# Side-chain swaps in a minibinder against an ArsR-type protein

The starting design is a helical, 65-residue minibinder that lies against a bacterial HTH arsR-type domain-containing protein.

Target: MATDPFAVVAEPQRRRILEQLRGGHATVGELVDRLALPQPTVSKHLKVLRDSGFVTCEVAAQKRVYRLAPGPFEQLDSWLLPYLRLWNHHLDALGHHLARKDATS

Starting design: SALSEETIERIIREIIILAKNGDEEGLERLIEEAVALVESEGQREVLKILIERFYEDFKALFAAQ

In silico complex, binder last:
Amino acid sequence: MATDPFAVVAEPQRRRILEQLRGGHATVGELVDRLALPQPTVSKHLKVLRDSGFVTCEVAAQKRVYRLAPGPFEQLDSWLLPYLRLWNHHLDALGHHLARKDATS
Amino acid sequence: SALSEETIERIIREIIILAKNGDEEGLERLIEEAVALVESEGQREVLKILIERFYEDFKALFAAQ
């Protein structure tokens, strides 16, 4: 489903594009250069990202400039938060347990 | 369906056990069981990614000892 934010972010190449846009806006050419992906591939992913609301597109200096939009991230965050919270708790607890074991063995 | 925190907790505890033992076959069974609990294809794909990442992180933590 192209509008399902979970399916959108499950694609690794789309995640790489989103990571680049976290640092600021970019054109297709800049994304192609940074990611070493073919331009048709990047353009196709950007269309999916735009149609699903993850990015917006503006024309600046006769080029299309893409940047992140916050909307779909709210749904992803609310679903992911319990996993990440419990994950961080157990990682921290195990790390502390193992450090104490080293100090006392 | 959406997973309860209790179910997520149980999954994470199982991942820790599997990672300590290096049980790759058990991990594949856990993934199959866990993704069957969520409704959307996208959520299943994301959950698989999370479980695999958690497993590798715990395995690396155990290996550092």

All structures and binding effects described here are computed predictions, not measurements.

The binder's first helix places I8, E9, I12, R13 and I16 along the target helix that carries Y83, L86, W87 and H90. Its third helix runs from target F6, A10 and W79, past W87, to L94 and L98. Each round applies one or more swaps to the best design so far.

## Round 1: F54M

With F54M, the binder is predicted to grip the target far better. Methionine packs against target W87, as phenylalanine does, but its neighbours adjust: binder D57 gains a hydrogen bond to W87, while binder F58 leaves that ring. A flexible, unbranched hydrophobic chain may fit more easily beside the tryptophan. The swap is carried forward.

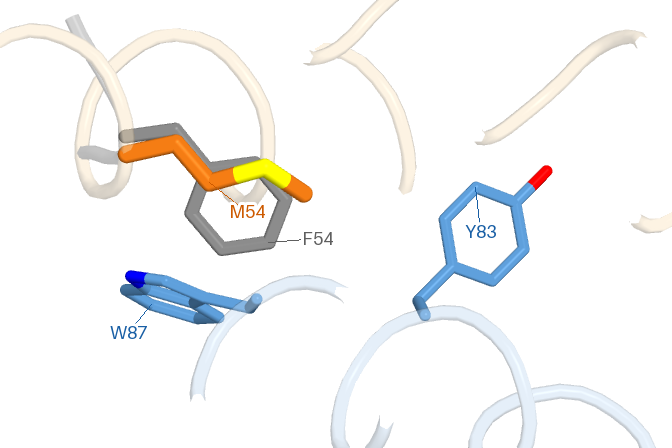
F54M beside target Y83 and W87, with the old side chain gray, the new one orange and target residues blue. In every panel, a dashed line is a polar contact in that particular model; the text counts only contacts that most of the models share.

## Round 2: R13Y+R53I

R13Y+R53I seems to diminish predicted affinity. Binder R13 rests on target H90, whereas tyrosine finds no steady partner. Position 53 touches target W87 as either residue. The lost H90 contact may matter, but the effects of the paired swaps cannot be separated.

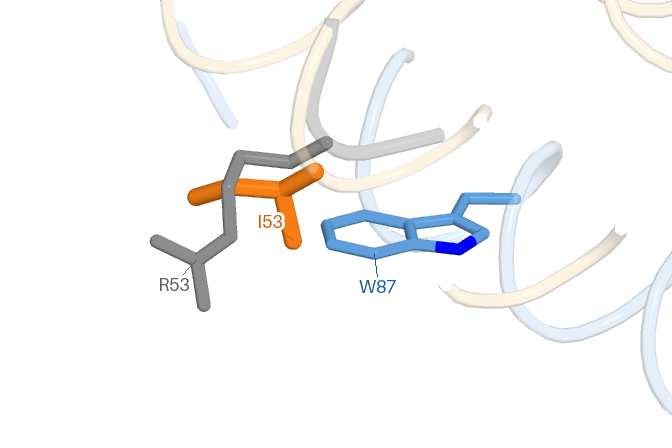
R53I beside target W87.

## Round 3: D57V

D57V leaves the binder's modelled hold far looser than that of the best design so far. Aspartate packs against target W87 and hydrogen-bonds to it, and a valine side chain cannot form that bond. This is a plausible cause, although the variant cannot be placed reliably on the target.

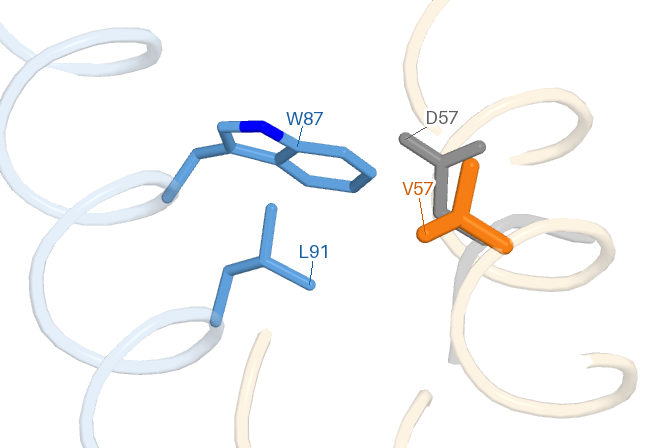
D57V with target W87 and L91.

## Round 4: A2N+V38L

In silico, the A2N+V38L variant's affinity improves over the best design so far. Binder A2 only grazes target W79, but asparagine packs against and hydrogen-bonds to target W79 and Y83, and also bonds to the W79 backbone. The backbone of binder S1 gains a bond to W79 too. Position 38 merely brushes W79 before and after. The contacts point toward the asparagine amide, though neither swap is tested alone. Both are carried forward with F54M.

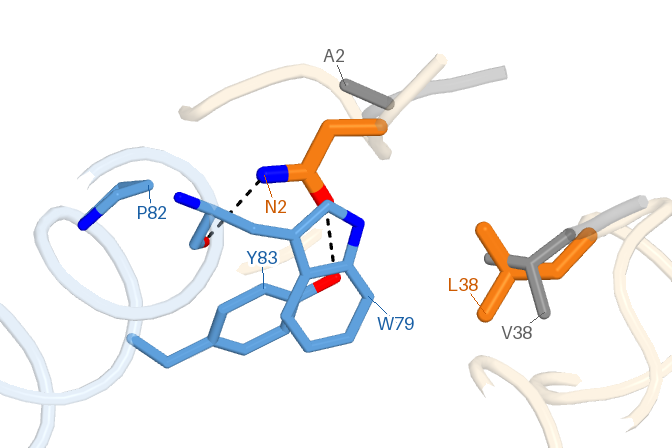
A2N+V38L with target W79, P82 and Y83.

## Round 5: M54F

With M54F, the binder is expected to grip the target worse. Both residues touch target Y83 and W87, but restoring the ring removes binder D57's hydrogen bond to W87 and brings binder F58 back against it. This mirrors round 1, suggesting that position 54 influences how its neighbours meet the tryptophan.

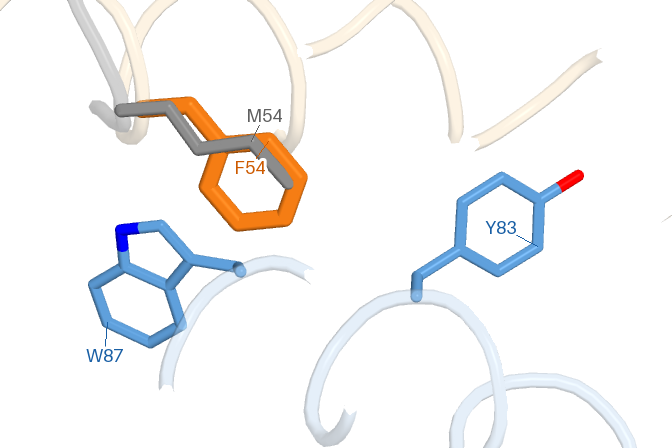
M54F beside target Y83 and W87.

## Round 6: I49E+M54R

I49E+M54R seems to diminish computed affinity sharply. Binder I49 normally covers target A10, and M54 lies against target Y83 and W87. The variant has no dependable pose. Putting charges against these largely nonpolar surfaces is probably costly, though either swap could be responsible.

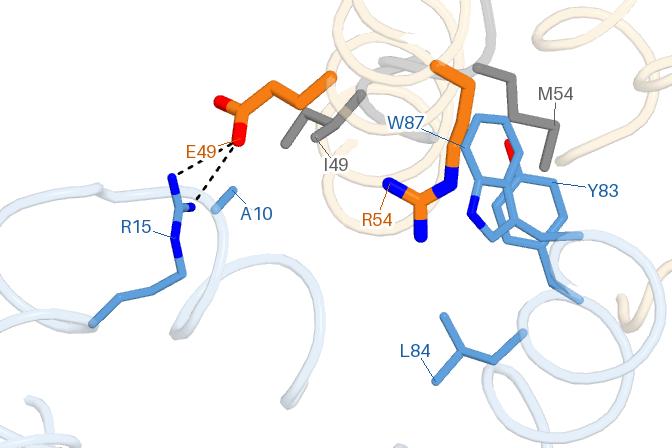
I49E+M54R with target A10, R15, Y83, L84 and W87.

## Round 7: L3K

L3K leaves the predicted hold far looser. Leucine only skims target Y83, and lysine makes no lasting contact, yet binder S1 and N2 lose their hydrogen bonds to target W79. Leucine may help position the binder's N-terminus, so even a marginal contact residue can matter.

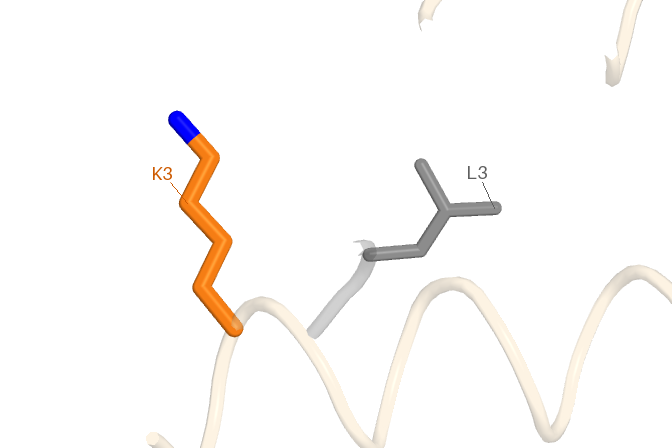
L3K, with the old binder laid onto the new pose and no target residue near enough to draw.

## Round 8: L47F

In silico, the L47F variant's affinity declines steeply relative to the best design so far. Phenylalanine keeps leucine's contact with target Y83, but binder S1, I8 and D57 lose interactions with target W79, P82 and W87, respectively. The larger ring perhaps pushes the surrounding interface out of register.

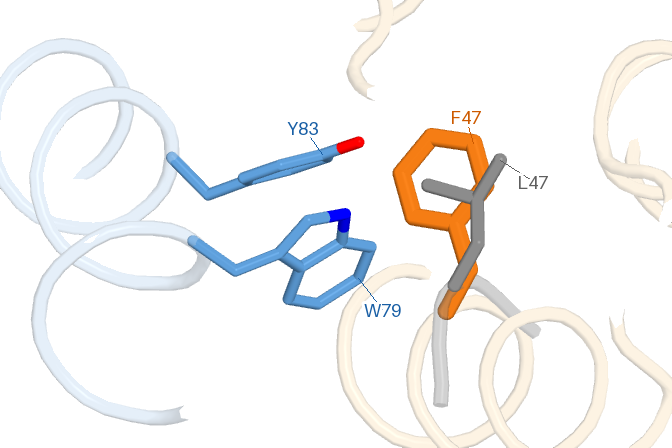
L47F near target W79 and Y83.

## Round 9: I12H

With I12H, the binder is predicted to grip the target far worse. Isoleucine sits against target L86 and H90, while the histidine variant's placement is too uncertain to assign contacts. A polar ring may be a poor substitute for a compact aliphatic chain here.

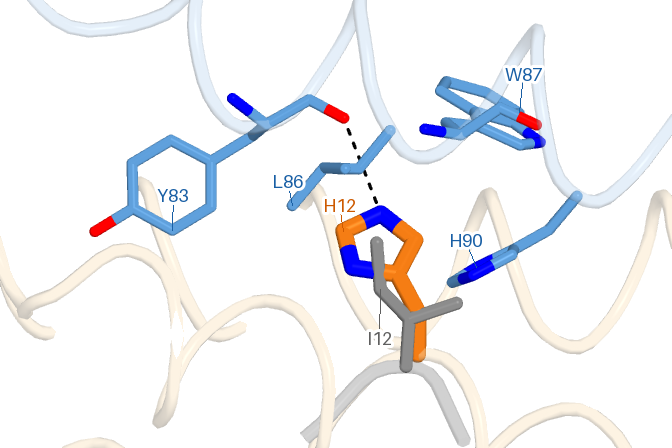
I12H among target Y83, L86, W87 and H90.

## Round 10: I12Y

I12Y seems to diminish modelled affinity greatly. Tyrosine retains target L86 and H90, reaches Y83 and W87, and hydrogen-bonds to the Y83 backbone. However, binder E9 stops packing on target H90, and binder D57 and L61 leave target L91. Together with I12H, this suggests that rings fit poorly here, even when they add local contacts.

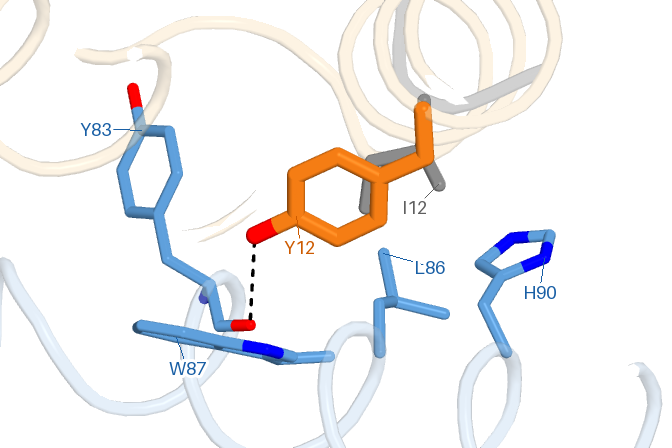
I12Y among target Y83, L86, W87 and H90.

## Round 11: E45W

E45W leaves the computed hold much looser. Glutamate lies against target A10, whereas tryptophan leans on target R15, and binder I49 also loses A10. Added bulk, or the loss of a negative charge in the vicinity of an arginine, could explain the decline.

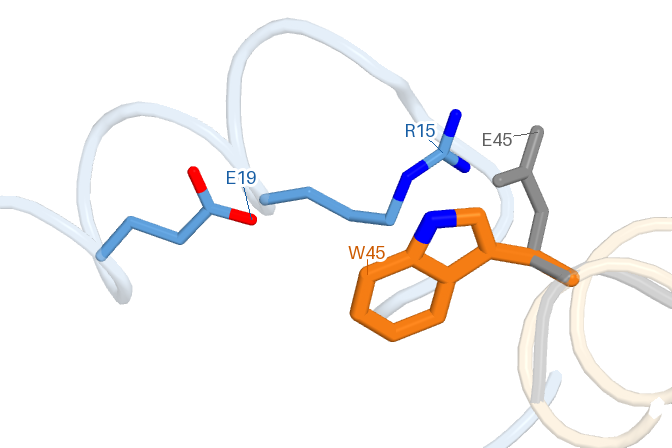
E45W near target R15 and E19, with the old binder laid onto the new pose.

## Round 12: S1F+Q65L

In silico, the S1F+Q65L variant's affinity falls below that of the best design so far. Position 1 keeps its backbone hydrogen bond to target W79, and position 65 still touches target L98. Binder D57 loses target L91, but the contacts offer no clear explanation.

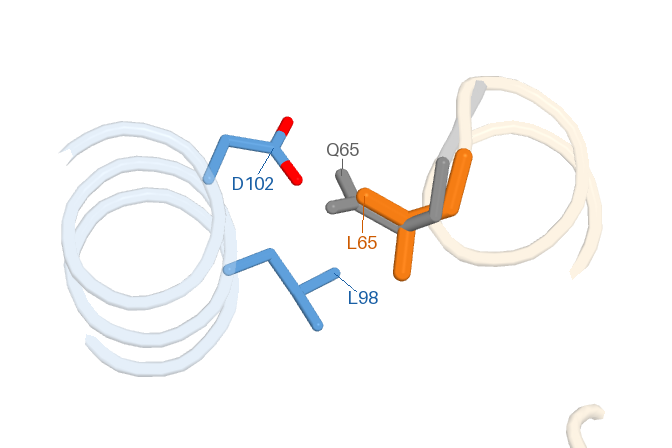
Q65L beside target L98 and D102.

## Round 13: M54L

With M54L, the binder is expected to grip the target far worse. Leucine keeps target W87 but trades Y83 for L91, which binder L61 no longer reaches. More distant contacts with target W79 and A10 also disappear. Since phenylalanine and leucine both trail methionine, shape appears to matter here as well as hydrophobicity.

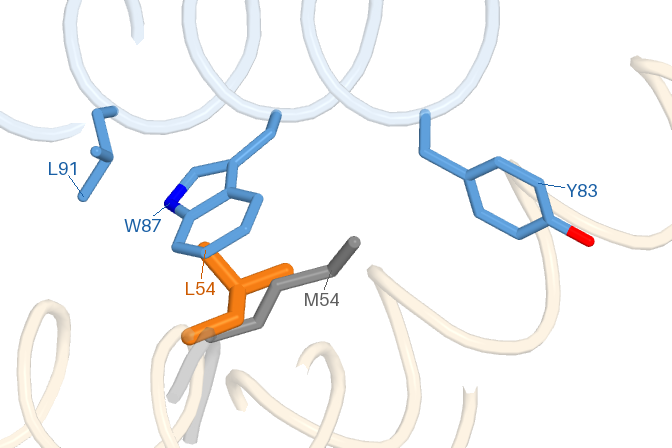
M54L with target Y83, W87 and L91.

## Round 14: E45F

E45F seems to diminish predicted affinity substantially. Phenylalanine gives up glutamate's contact with target A10 without finding a stable replacement, and binder I49 again loses A10. Both aromatic swaps thus appear to unsettle the same patch.

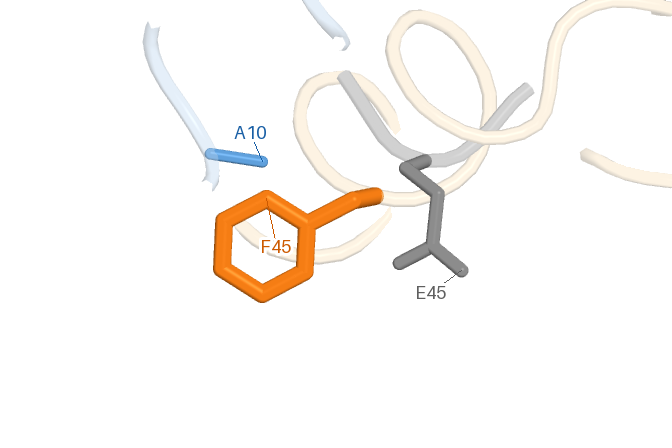
E45F near target A10.

## Round 15: R53W

R53W leaves the modelled hold looser. Tryptophan preserves packing on target W87 and removes a positive charge close to target R15, but binder L61 loses target L91. Any relief from charge repulsion is apparently outweighed, perhaps by the poorer fit of a rigid ring.

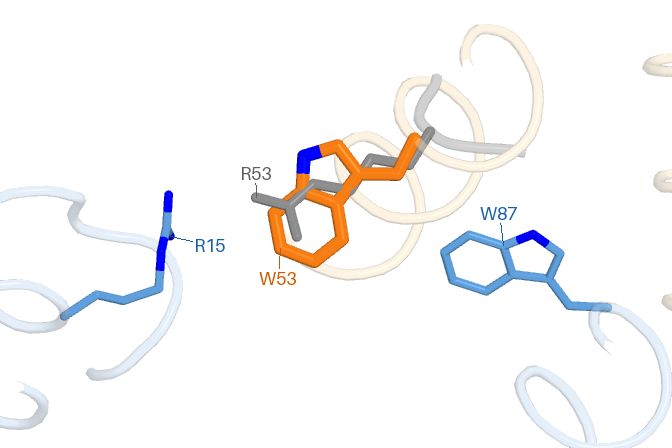
R53W with target R15 and W87.

## Round 16: I16H+L61V

In silico, the I16H+L61V variant's affinity declines. At position 16, packing on target H90 gives way to a hydrogen bond, while binder E9 loses its own bond to H90. The shorter valine at 61 keeps target L94 but not L91. Either the exchange of bonding partners or the reduced reach could contribute.

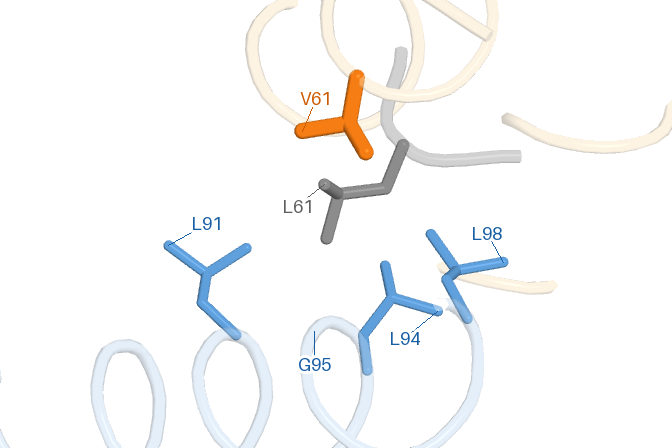
L61V near target L91, L94, G95 and L98.

## Round 17: D57L+F58R

With D57L+F58R, the binder is predicted to grip the target far worse. Leucine loses aspartate's hydrogen bond to target W87 and has no persistent contact. Arginine touches target W87 and L91 but abandons H90 and L94, which phenylalanine covers. Distant binder N2 also loses bonds. The result agrees with D57V, although the new charge at 58 may share the blame.

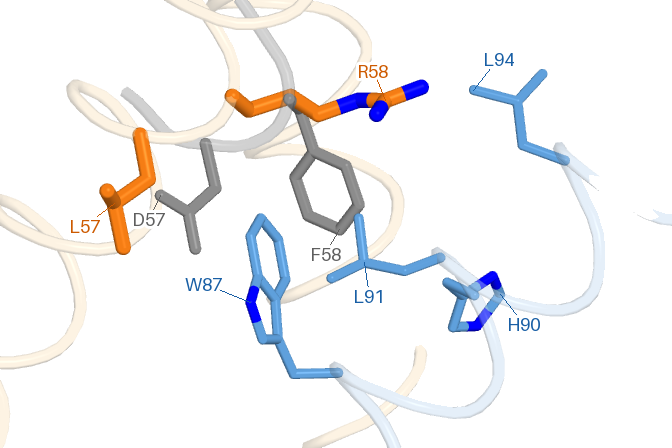
D57L+F58R with target W87, H90, L91 and L94.

## Round 18: L50F

L50F seems to diminish computed affinity. Phenylalanine keeps target L80 and W87 but exchanges Y83 for L84. Nearby, binder V46 leaves target W79 and binder I49 leaves target A10. As at position 47, extra bulk may displace the neighbours.

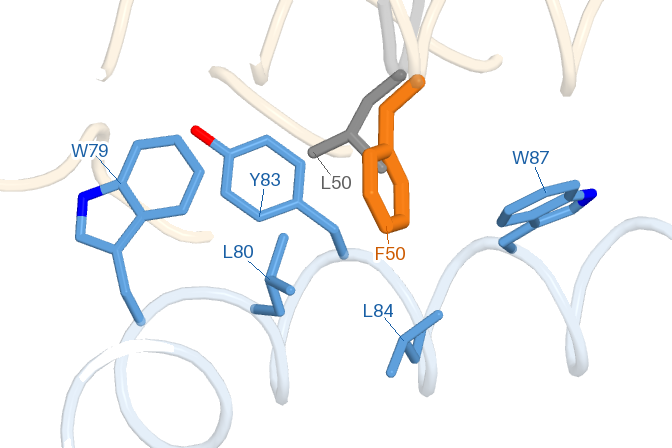
L50F among target W79, L80, Y83, L84 and W87.

## Round 19: I49S

I49S leaves the predicted hold far looser than that of the best design so far. Small, polar serine does not maintain isoleucine's contact with target A10, and binder N2 loses interactions with target W79 and Y83. Hydrophobic packing at A10 may help seat the binder as a whole.

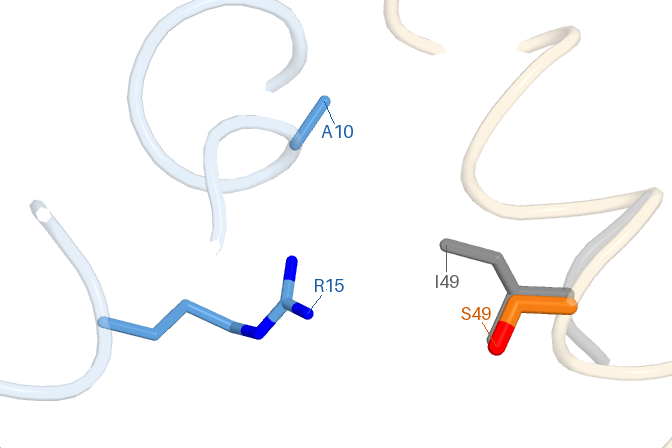
I49S near target A10 and R15.

## The best design and what the target favors

The best design overall is the round 4 variant, A2N+V38L+F54M. It is predicted to bind far better than the start, and its interface is modelled with confidence.

Final design: SNLSEETIERIIREIIILAKNGDEEGLERLIEEAVALLESEGQREVLKILIERMYEDFKALFAAQ

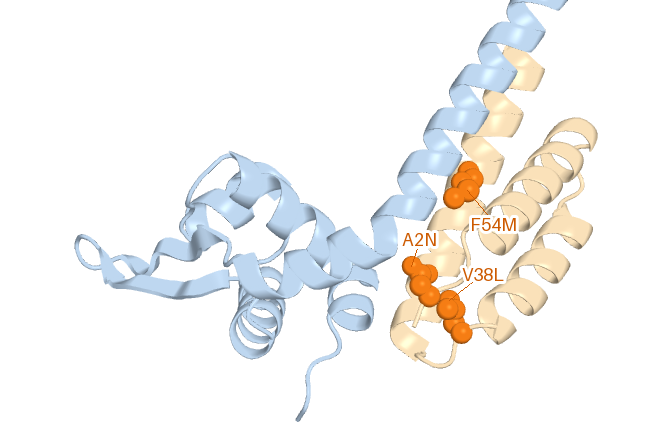
The whole final complex, with the target pale blue, the binder pale orange and side chains that differ from the start as orange spheres.

The predictions favor an aliphatic core against the target's aromatic helix. Binder L47, L50 and M54 cover the patch formed by target Y83 and W87, with flexible methionine preferred over phenylalanine or leucine at 54. Isoleucine suits binder position 12, against target L86 and H90, and position 49, against target A10. Binder F58 and L61 extend the hydrophobic surface to target L91 and L94, though they are changed only in paired swaps.

Around this core, the predictions favor well-placed polar groups: binder D57 bonding to target W87, binder E9 to target H90, and binder N2, introduced together with L38, to target W79 and Y83. They also favor keeping binder L3, E45 and R53. The changes to avoid are rings at binder positions 12, 45, 47, 50, 53 and 54, polar or charged replacements for hydrophobic residues such as L3 and I49, and a nonpolar side chain at 57.